The starting design is a 91-residue helical minibinder that sits against peptide methionine sulfoxide reductase MsrB, mostly on the target's loops. Every structure and outcome here is a model's prediction, not a laboratory measurement.

Target sequence: MSKKNLDHLSEEQRYVTQEKGTEAPFTGELLHNKESGTYQCVCCGADLFSSDTKFDSGTGWPSFYDVMSSTAVKVEVDHSHGMVRQEVLCGSCNAHLGHVFNDGPDPTGLRYCINSLSLEFEKD

Starting binder: GERERKLRELRKRIEKTEREAKEVIKELKELGAEKKAKKFAIAVRSIISHRYDVLNQNFTIEQKEEFLDSTEEMFKKRAEKVLKEVEEENQ

This is the structural model for those sequences.
């Protein structure tokens, strides 16, 4: 597994995935995508989220209430000021994807708030 | 300057939502809905944390305002839903 295939990324995709940047809310290309398919890591192509778990959160970023599989992502506790923030990383290549919050819908109560720039969509 | 004044105004909006959330939590406890009050508190703390994070990010004032508007609506809908559920259960 190698990160040397990052030549396909734009500067903005690199900022998000490699430097833990956050795209501005309401700007992401995949925010309003309603098509059936699979959201994959833009860096390594690993399957991360199914369209079946995508929902309109109103927050301005693609939102999912569950992951594709138990190993699709890694979650690391963010020890920043005052609040519980959990960073979401690609399980395969450690690219930064976004954060997970506890204000999501049933059945999980989770909201995976994911940068559109960290994702590539494979239509069914 | 003007940007700093607008940021202070946005921060006050977040602080107001925090106070409103505490009032809803208090009402839920007074109605005997301790479990629902705890669940509501967890979700609102998460929303408020995200609101402070966005305020601190390098986004335009307009982008921050749009996010605060949308997440304020999220808070209001969640509060209305939980209070209605408790009222119906207490009939």
């Amino acid at each position: 597994m190698s990160k040397k295939n990052l030549d396909h990324l734009s500067e903005e995709q690199r900022y998000v995935t490699q430097e833990k940047g956050t795209e501005a809310p309401f700007t992401g290309e995949l925010l309003h995508n309603k098509e059936s398919g699979t959201y994959q890591c833009v860096c390594c192509g690993a399957d991360l989220f199914s369209s079946d778990t995508k929902f309109d959160s109103g927050t301005g970023w693609p939102s999912f209430y569950d992951v594709m599989s138990s190993t699709a992502v890694k979650v690391e506790v963010d020890h920043s000021h005052g609040m519980v923030r959990q960073e979401v990383l690609c399980g395969s290549c450690n690219a930064h994807l976004g954060h997970v919050f506890n204000d999501g819908p049933d059945p999980t109560g989770l909201r995976y708030c994911i940068n559109s720039l960290s994702l590539e969509f494979e239509k069914d | 300057g003007e940007r700093e004044r607008k940021l202070r105004e946005l921060r006050k909006r977040i602080e107001k939502t925090e106070r409103e959330a505490k009032e809803v939590i208090k009402e839920l406890k007074e109605l005997g809905a301790e479990k629902k009050a705890k669940k509501f508190a967890i979700a609102v703390r998460s929303i408020i944390s995200h609101r402070y994070d966005v305020l601190n990010q390098n986004f335009t004032i307009e982008q921050k305002e749009e996010f605060l508007d949308s997440t304020e609506e999220m808070f209001k809908k969640r509060a209305e839903k939980v209070l209605k559920e408790v009222e119906e259960e207490n009939q």

Along the binder's second helix, A43, S46 and I47 gather around target D103. Binder H50 lies against target W61 and F101 and hydrogen-bonds to R111, while binder D53 forms a salt bridge with target R85. In the following loop, F59 rests on target T22, E23, A24, P25 and W61. The third helix meets target P25, F26, G58, T59, W61 and D103.

Each mutant is made from, and compared with, the best design so far, called the template.

## Mutant 1: A21K

Q: Evaluate A21K: better binder, worse binder, or equivalent?

A: A far worse binder, by prediction. A21, in the first helix, has no lasting contact with the target, yet lysine there leaves the binder without a reliable placement. Contacts do not explain this; a long, charged side chain may disturb the binder's fold.

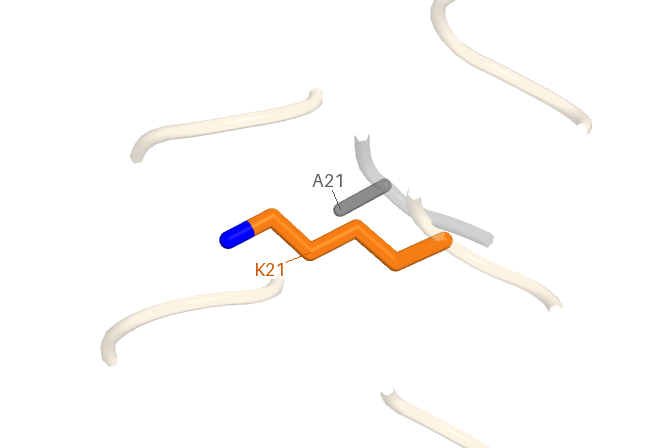
A21K, with the old side chain gray and the new one orange; target residues, blue in close-ups, are too distant to appear here. Here and below, any dashes link polar atoms that lie close in one sampled model; the text goes by what most predictions agree on, which may be fewer bonds.

## Mutant 2: I47L

Q: Would I47L make the binder better?

A: Probably, yes. Both side chains lean on target D103 from the second helix. Neighboring binder S46 gives up its contacts with D103 and settles against target N102, so moving the side chain's branch point may adjust the local fit. I47L joins the template.

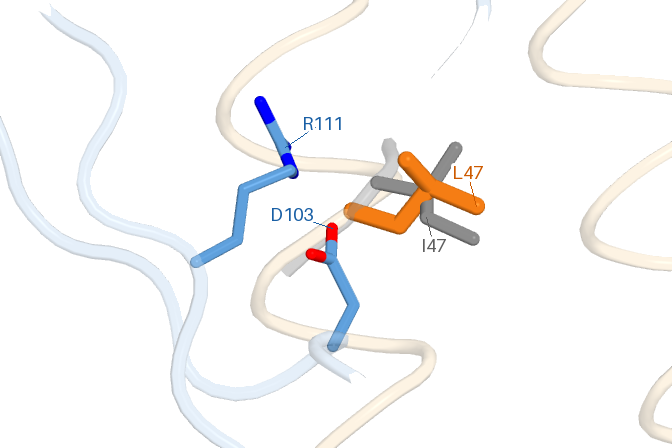
I47L with target D103 and R111.

## Mutant 3: F59Y

Q: Quick question: does F59Y improve binding to the target?

A: No, it is predicted to bind far worse. The loop residue keeps target A24, P25 and W61 but loses T22 and E23, and binder M74 leaves target T59. Tyrosine adds only a hydroxyl, which suggests a site with little room for a polar tip.

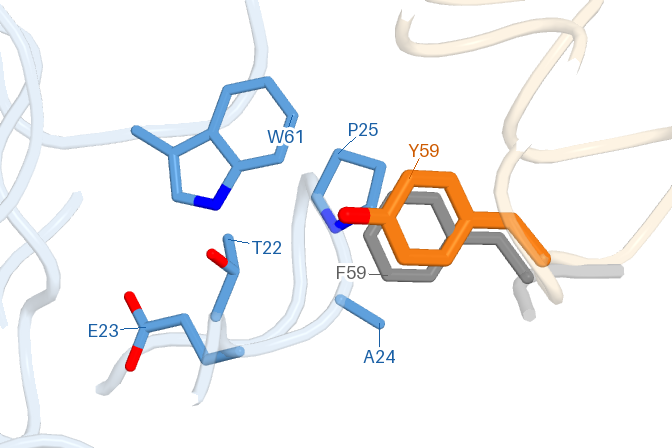
F59Y with target T22, E23, A24, P25 and W61.

## Mutant 4: H50Q and E66K

Q: Would the mutant with H50Q and E66K be preferred over the template?

A: No, the template is expected to bind far better. Q50 keeps target F101 and the hydrogen bond to R111 but loses W61. In the third helix, K66 still touches target F26, with its charge reversed. Either the lost ring contact or the new charge could be responsible.

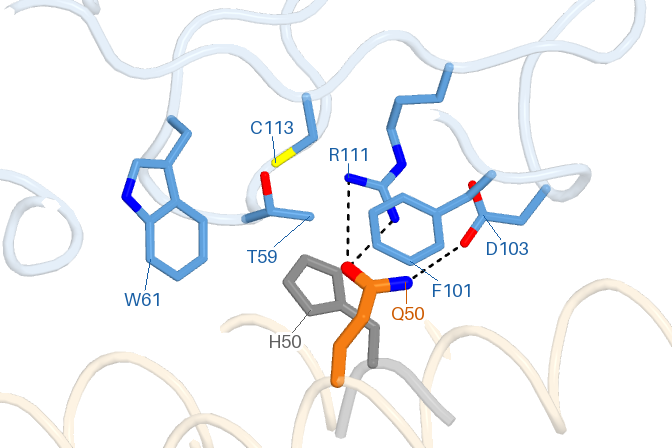
H50Q with target T59, W61, F101, D103, R111 and C113.

## Mutant 5: S46D and H50F

Q: If S46D and H50F were the only differences from the template, would binding remain the same?

A: No, predicted binding would fall sharply, with no dependable docking position. In the template, S46 hydrogen-bonds to the backbone of target N102, and H50 to target R111. Aspartate may repel target D103, and a phenylalanine ring cannot replace histidine's hydrogen bond.

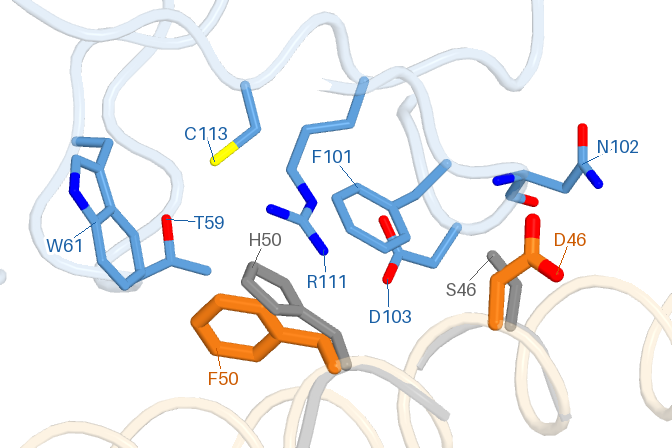
S46D and H50F laid onto the template's pose, with target residues including W61, N102, D103 and R111.

## Mutant 6: H50F

Q: Should I worry about what H50F alone does to binding?

A: Yes, binding is predicted to worsen greatly. The binder sits differently, with F50 against target T22, A24, P25 and W61, away from F101 and R111. An aromatic ring alone seems insufficient; histidine's polar nitrogen probably helps position the helix.

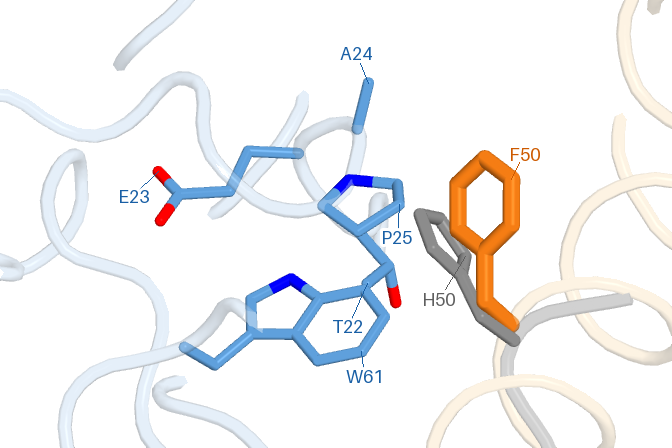
H50F with the old binder laid onto the new pose, showing target T22, E23, A24, P25 and W61.

## Mutant 7: I42H and S70Q

Q: Evaluate I42H with S70Q: better, worse, or equivalent?

A: Far worse in the prediction, which finds no convincing arrangement. In the template, I42 in the second helix touches target N102, and S70 in the third hydrogen-bonds to the backbone of target G58. Glutamine may be too long for that close approach, but the two effects cannot be separated.

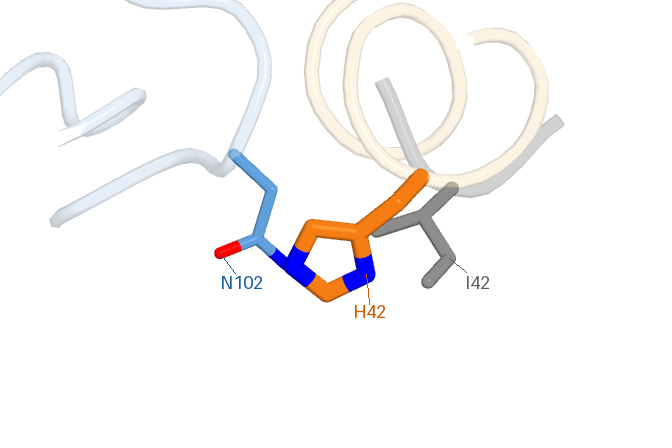
I42H laid onto the template's pose, beside target N102.

## Mutant 8: R45Q and N58P

Q: Would R45Q with N58P make the binder better?

A: Probably, yes. Position 45, in the second helix, holds no target contact before or after. In the loop, P58 grazes target Y15, where asparagine made no lasting contact, while binder Y52 loses target M83. These contacts explain little. Proline might stiffen the loop carrying F59, but neither change can be credited alone. Both join the template.

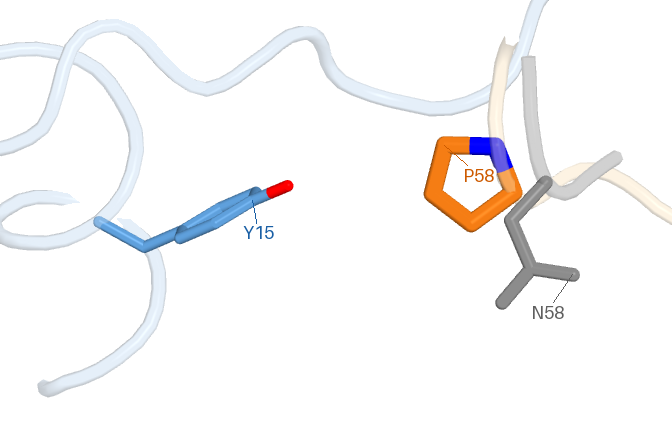
N58P beside target Y15.

## Mutant 9: I42N

Q: Does I42N help the binder hold the target?

A: No, it is predicted to bind worse. Asparagine only brushes target N102, where isoleucine rested, and binder K39 loses its salt bridge to target D106. A short, polar side chain may offer too little packing surface.

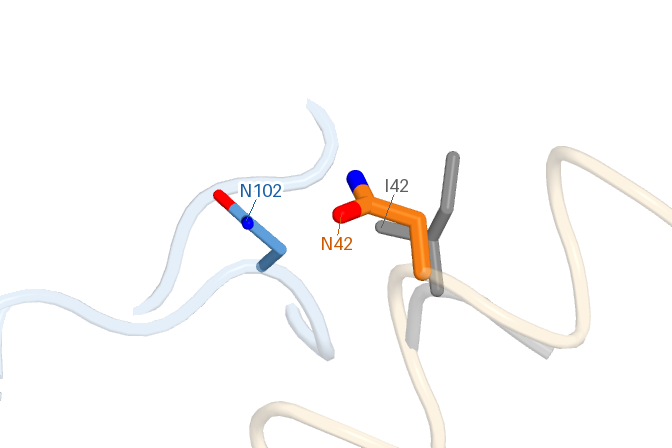
I42N beside target N102.

## Mutant 10: F59Y and E66W

Q: Would F59Y with E66W be preferred over the template for engaging the target?

A: No, the template's computed binding is far better. Its F59 covers target T22 through P25 and W61, and its E66 touches target F26; the mutant cannot be placed with confidence. F59Y is already costly alone, and tryptophan at 66 does not rescue it.

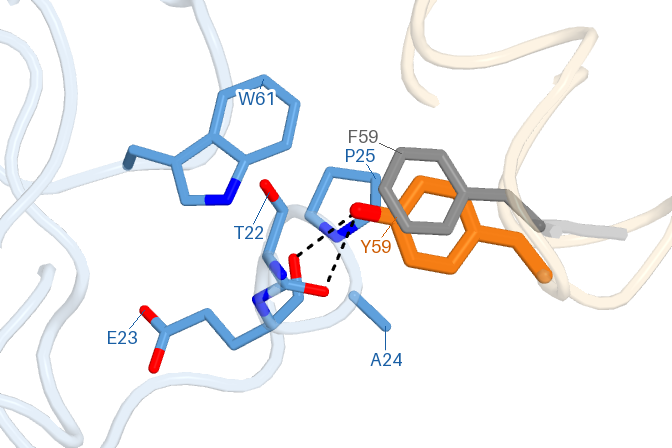
F59Y with target T22, E23, A24, P25 and W61.

## Mutant 11: D53E

Q: If D53E were the only difference from the template, would binding remain the same?

A: Yes, it is expected to stay about the same. Glutamate preserves the salt bridge to target R85 and adds some packing against it. The pairing appears to tolerate either length of acid. The template keeps D53.

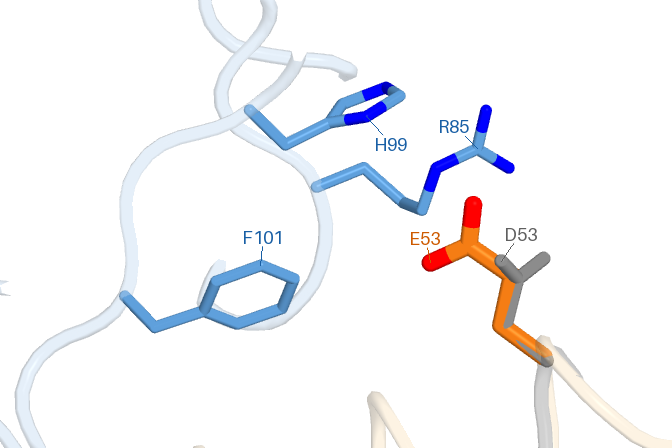
D53E with target R85, H99 and F101.

## Mutant 12: A43M

Q: Should I worry about what A43M does to binding?

A: Yes, binding is predicted to worsen. Methionine touches target D103 as alanine does, but binder I42 loses target N102 and binder M74 loses target T59. The extra bulk may hold the surfaces apart.

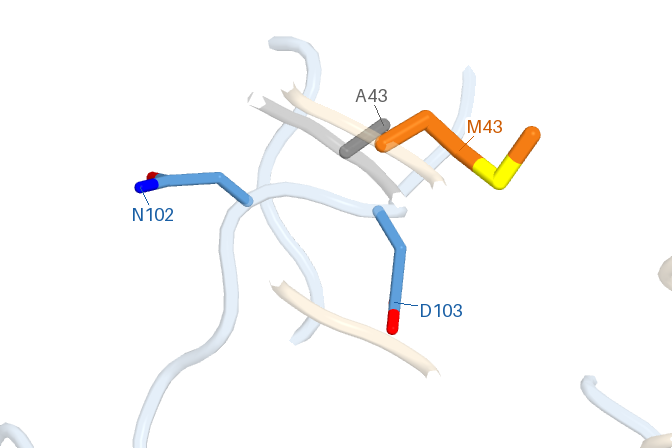
A43M with target N102 and D103.

## Mutant 13: I42R

Q: Evaluate I42R: better binder, worse binder, or equivalent?

A: About equivalent, as modelled. Arginine keeps the contact with target N102. Its long carbon stem can probably stand in for isoleucine, which the shorter asparagine cannot. The template keeps I42.

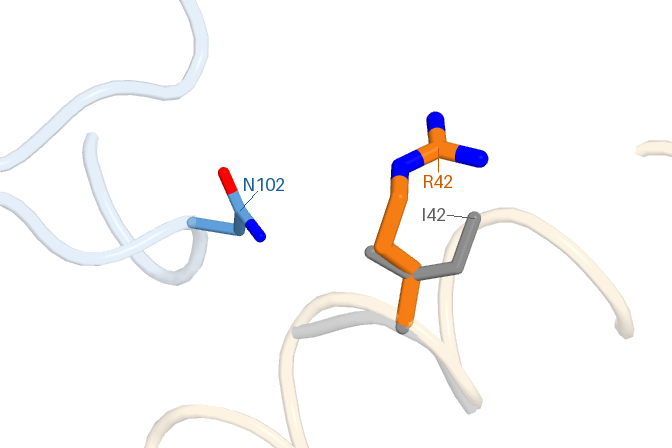
I42R beside target N102.

## Mutant 14: S46M and H50M

Q: Would S46M with H50M make the binder better?

A: Probably not; it looks far worse. M46 lies against target F101 and D103, and M50 against target T59, W61, F101 and R111, but the hydrogen bonds to N102 and R111 disappear. Binder F67 gains target P25, while binder A43 and L47 leave D103 and the K39 salt bridge breaks. Greasy contact seems a poor substitute for these polar links.

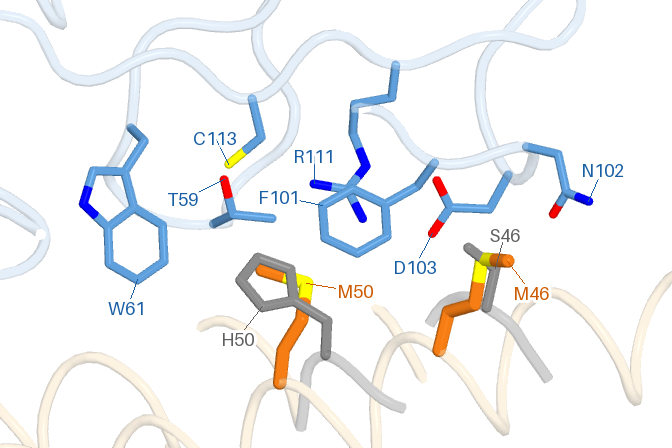
S46M and H50M with target residues including W61, F101, N102, D103 and R111.

## Mutant 15: F59D and F67S

Q: Quick question: do F59D and F67S improve binding?

A: No, predicted binding is far worse, and the binder's position becomes uncertain. In the template both rings touch target W61, with F59 also covering target T22 through P25, and F67 reaching target T59 from the third helix. Small polar replacements probably dismantle this hydrophobic cluster.

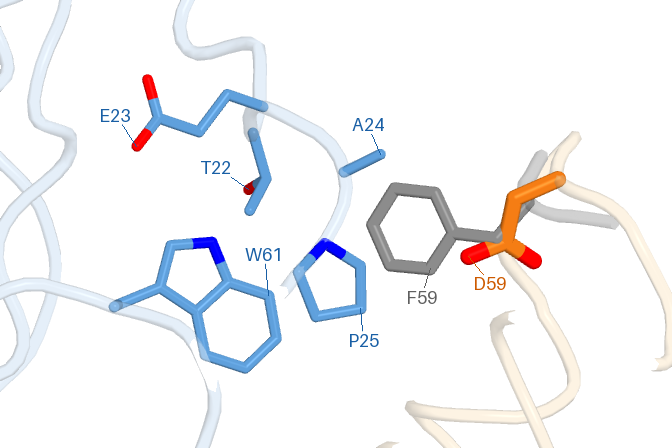
F59D laid onto the template's pose, with target T22, E23, A24, P25 and W61.

## Mutant 16: A43Y and T71Q

Q: Would A43Y with T71Q be preferred over the template?

A: No, the template is predicted to bind far better. Y43 still meets target D103, but binder L47 loses it, and S46 shifts its hydrogen bond and packing from target N102 to D103. In the third helix, Q71 skims target S57, G58 and T59, where threonine skimmed only T59. Crowding at 43 would agree with A43M, though T71Q may contribute.

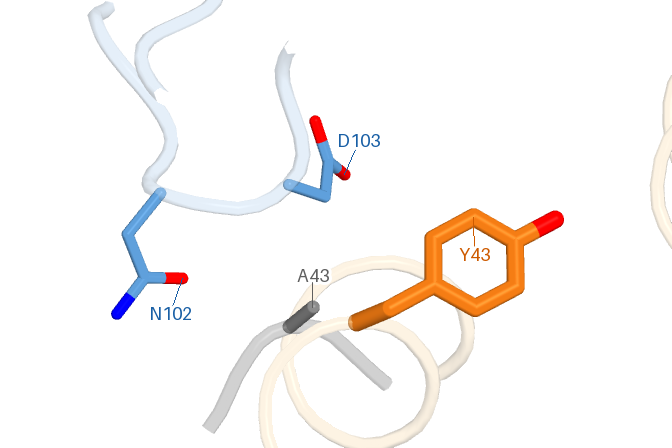
A43Y with target N102 and D103.

## Mutant 17: A43V and R78F

Q: If A43V and R78F were the only differences from the template, would binding remain the same?

A: No, computed binding would drop steeply. V43 stays against target D103, but F78, in the third helix, loses arginine's packing and hydrogen bond to that residue's backbone. Binder K39, I42 and L47 also lose target D106, N102 and D103, respectively. The missing bond, added bulk at 43, or both may loosen this region.

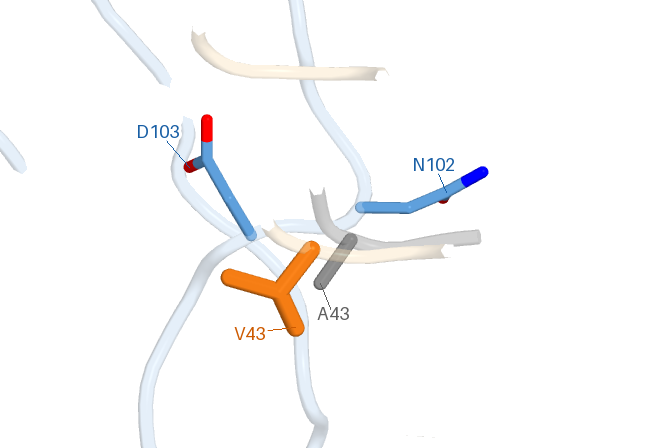
A43V with target N102 and D103.

## Mutant 18: M74I

Q: Should I worry about what M74I does to binding?

A: No, it is predicted to enhance it. This third-helix position trades contact with target T59 for G58, while binder L47 loses target D103. A shorter, branched side chain may sit more neatly against glycine's exposed backbone. M74I joins the template.

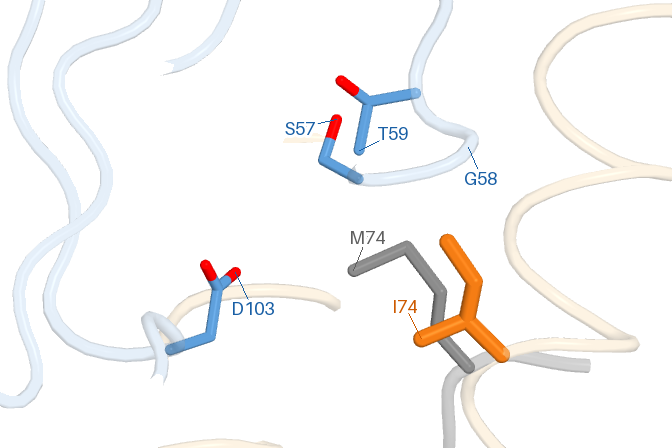
M74I with target S57, G58, T59 and D103.

## Mutant 19: F59Y

Q: Evaluate F59Y on this template: better, worse, or equivalent?

A: Far worse, by prediction. Tyrosine keeps target A24 and P25 but loses T22, E23 and W61, and binder Q63 leaves P25. The hydroxyl again seems to fit poorly, and F59 stays.

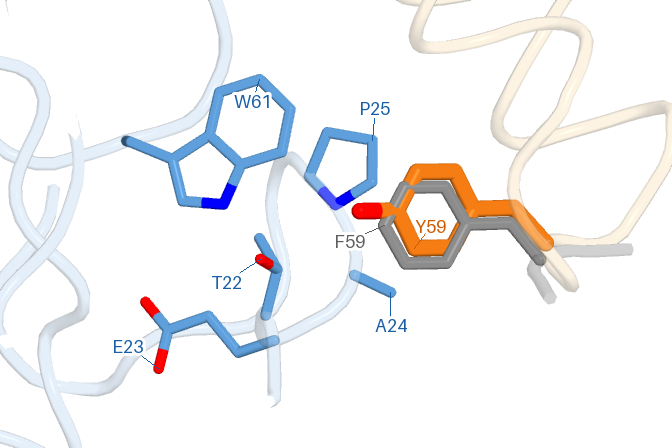
F59Y with target T22, E23, A24, P25 and W61.

## What the predictions favor

The best design is mutant 18, which carries R45Q, I47L, N58P and M74I. It is predicted to bind far better than the start, with a confidently modelled interface.

Final binder: GERERKLRELRKRIEKTEREAKEVIKELKELGAEKKAKKFAIAVQSLISHRYDVLNQPFTIEQKEEFLDSTEEIFKKRAEKVLKEVEEENQ

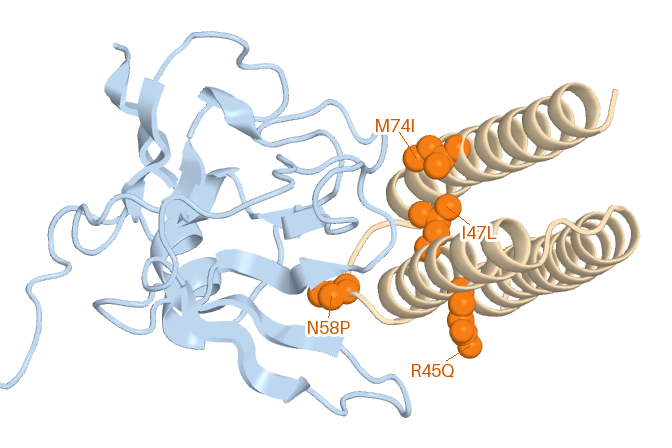
The final complex, with the target pale blue, the binder pale orange and side chains that differ from the start as orange spheres.

Around target W61, the predictions favor three binder rings: H50, which also hydrogen-bonds to target R111, and F59 and F67. Single changes support the first two; F67 is changed only in a pair.

Along target N102 to D106, they favor a small alanine at binder position 43, with S46 and R78 bonding to the target's backbone and K39 pairing with D106. At target G58, the favored design offers a hydrogen bond from S70 and compact packing from I74. Either acid at binder position 53 suits target R85, and isoleucine or arginine serves at 42. Binder L47 and the Q45 and P58 pair are also favored, despite little direct contact in the final complex.

The predictions argue against tyrosine at 59, phenylalanine at 50, bulk at 43, asparagine at 42 and lysine at 21, and against trading the interface's hydrogen bonds for hydrophobic surface.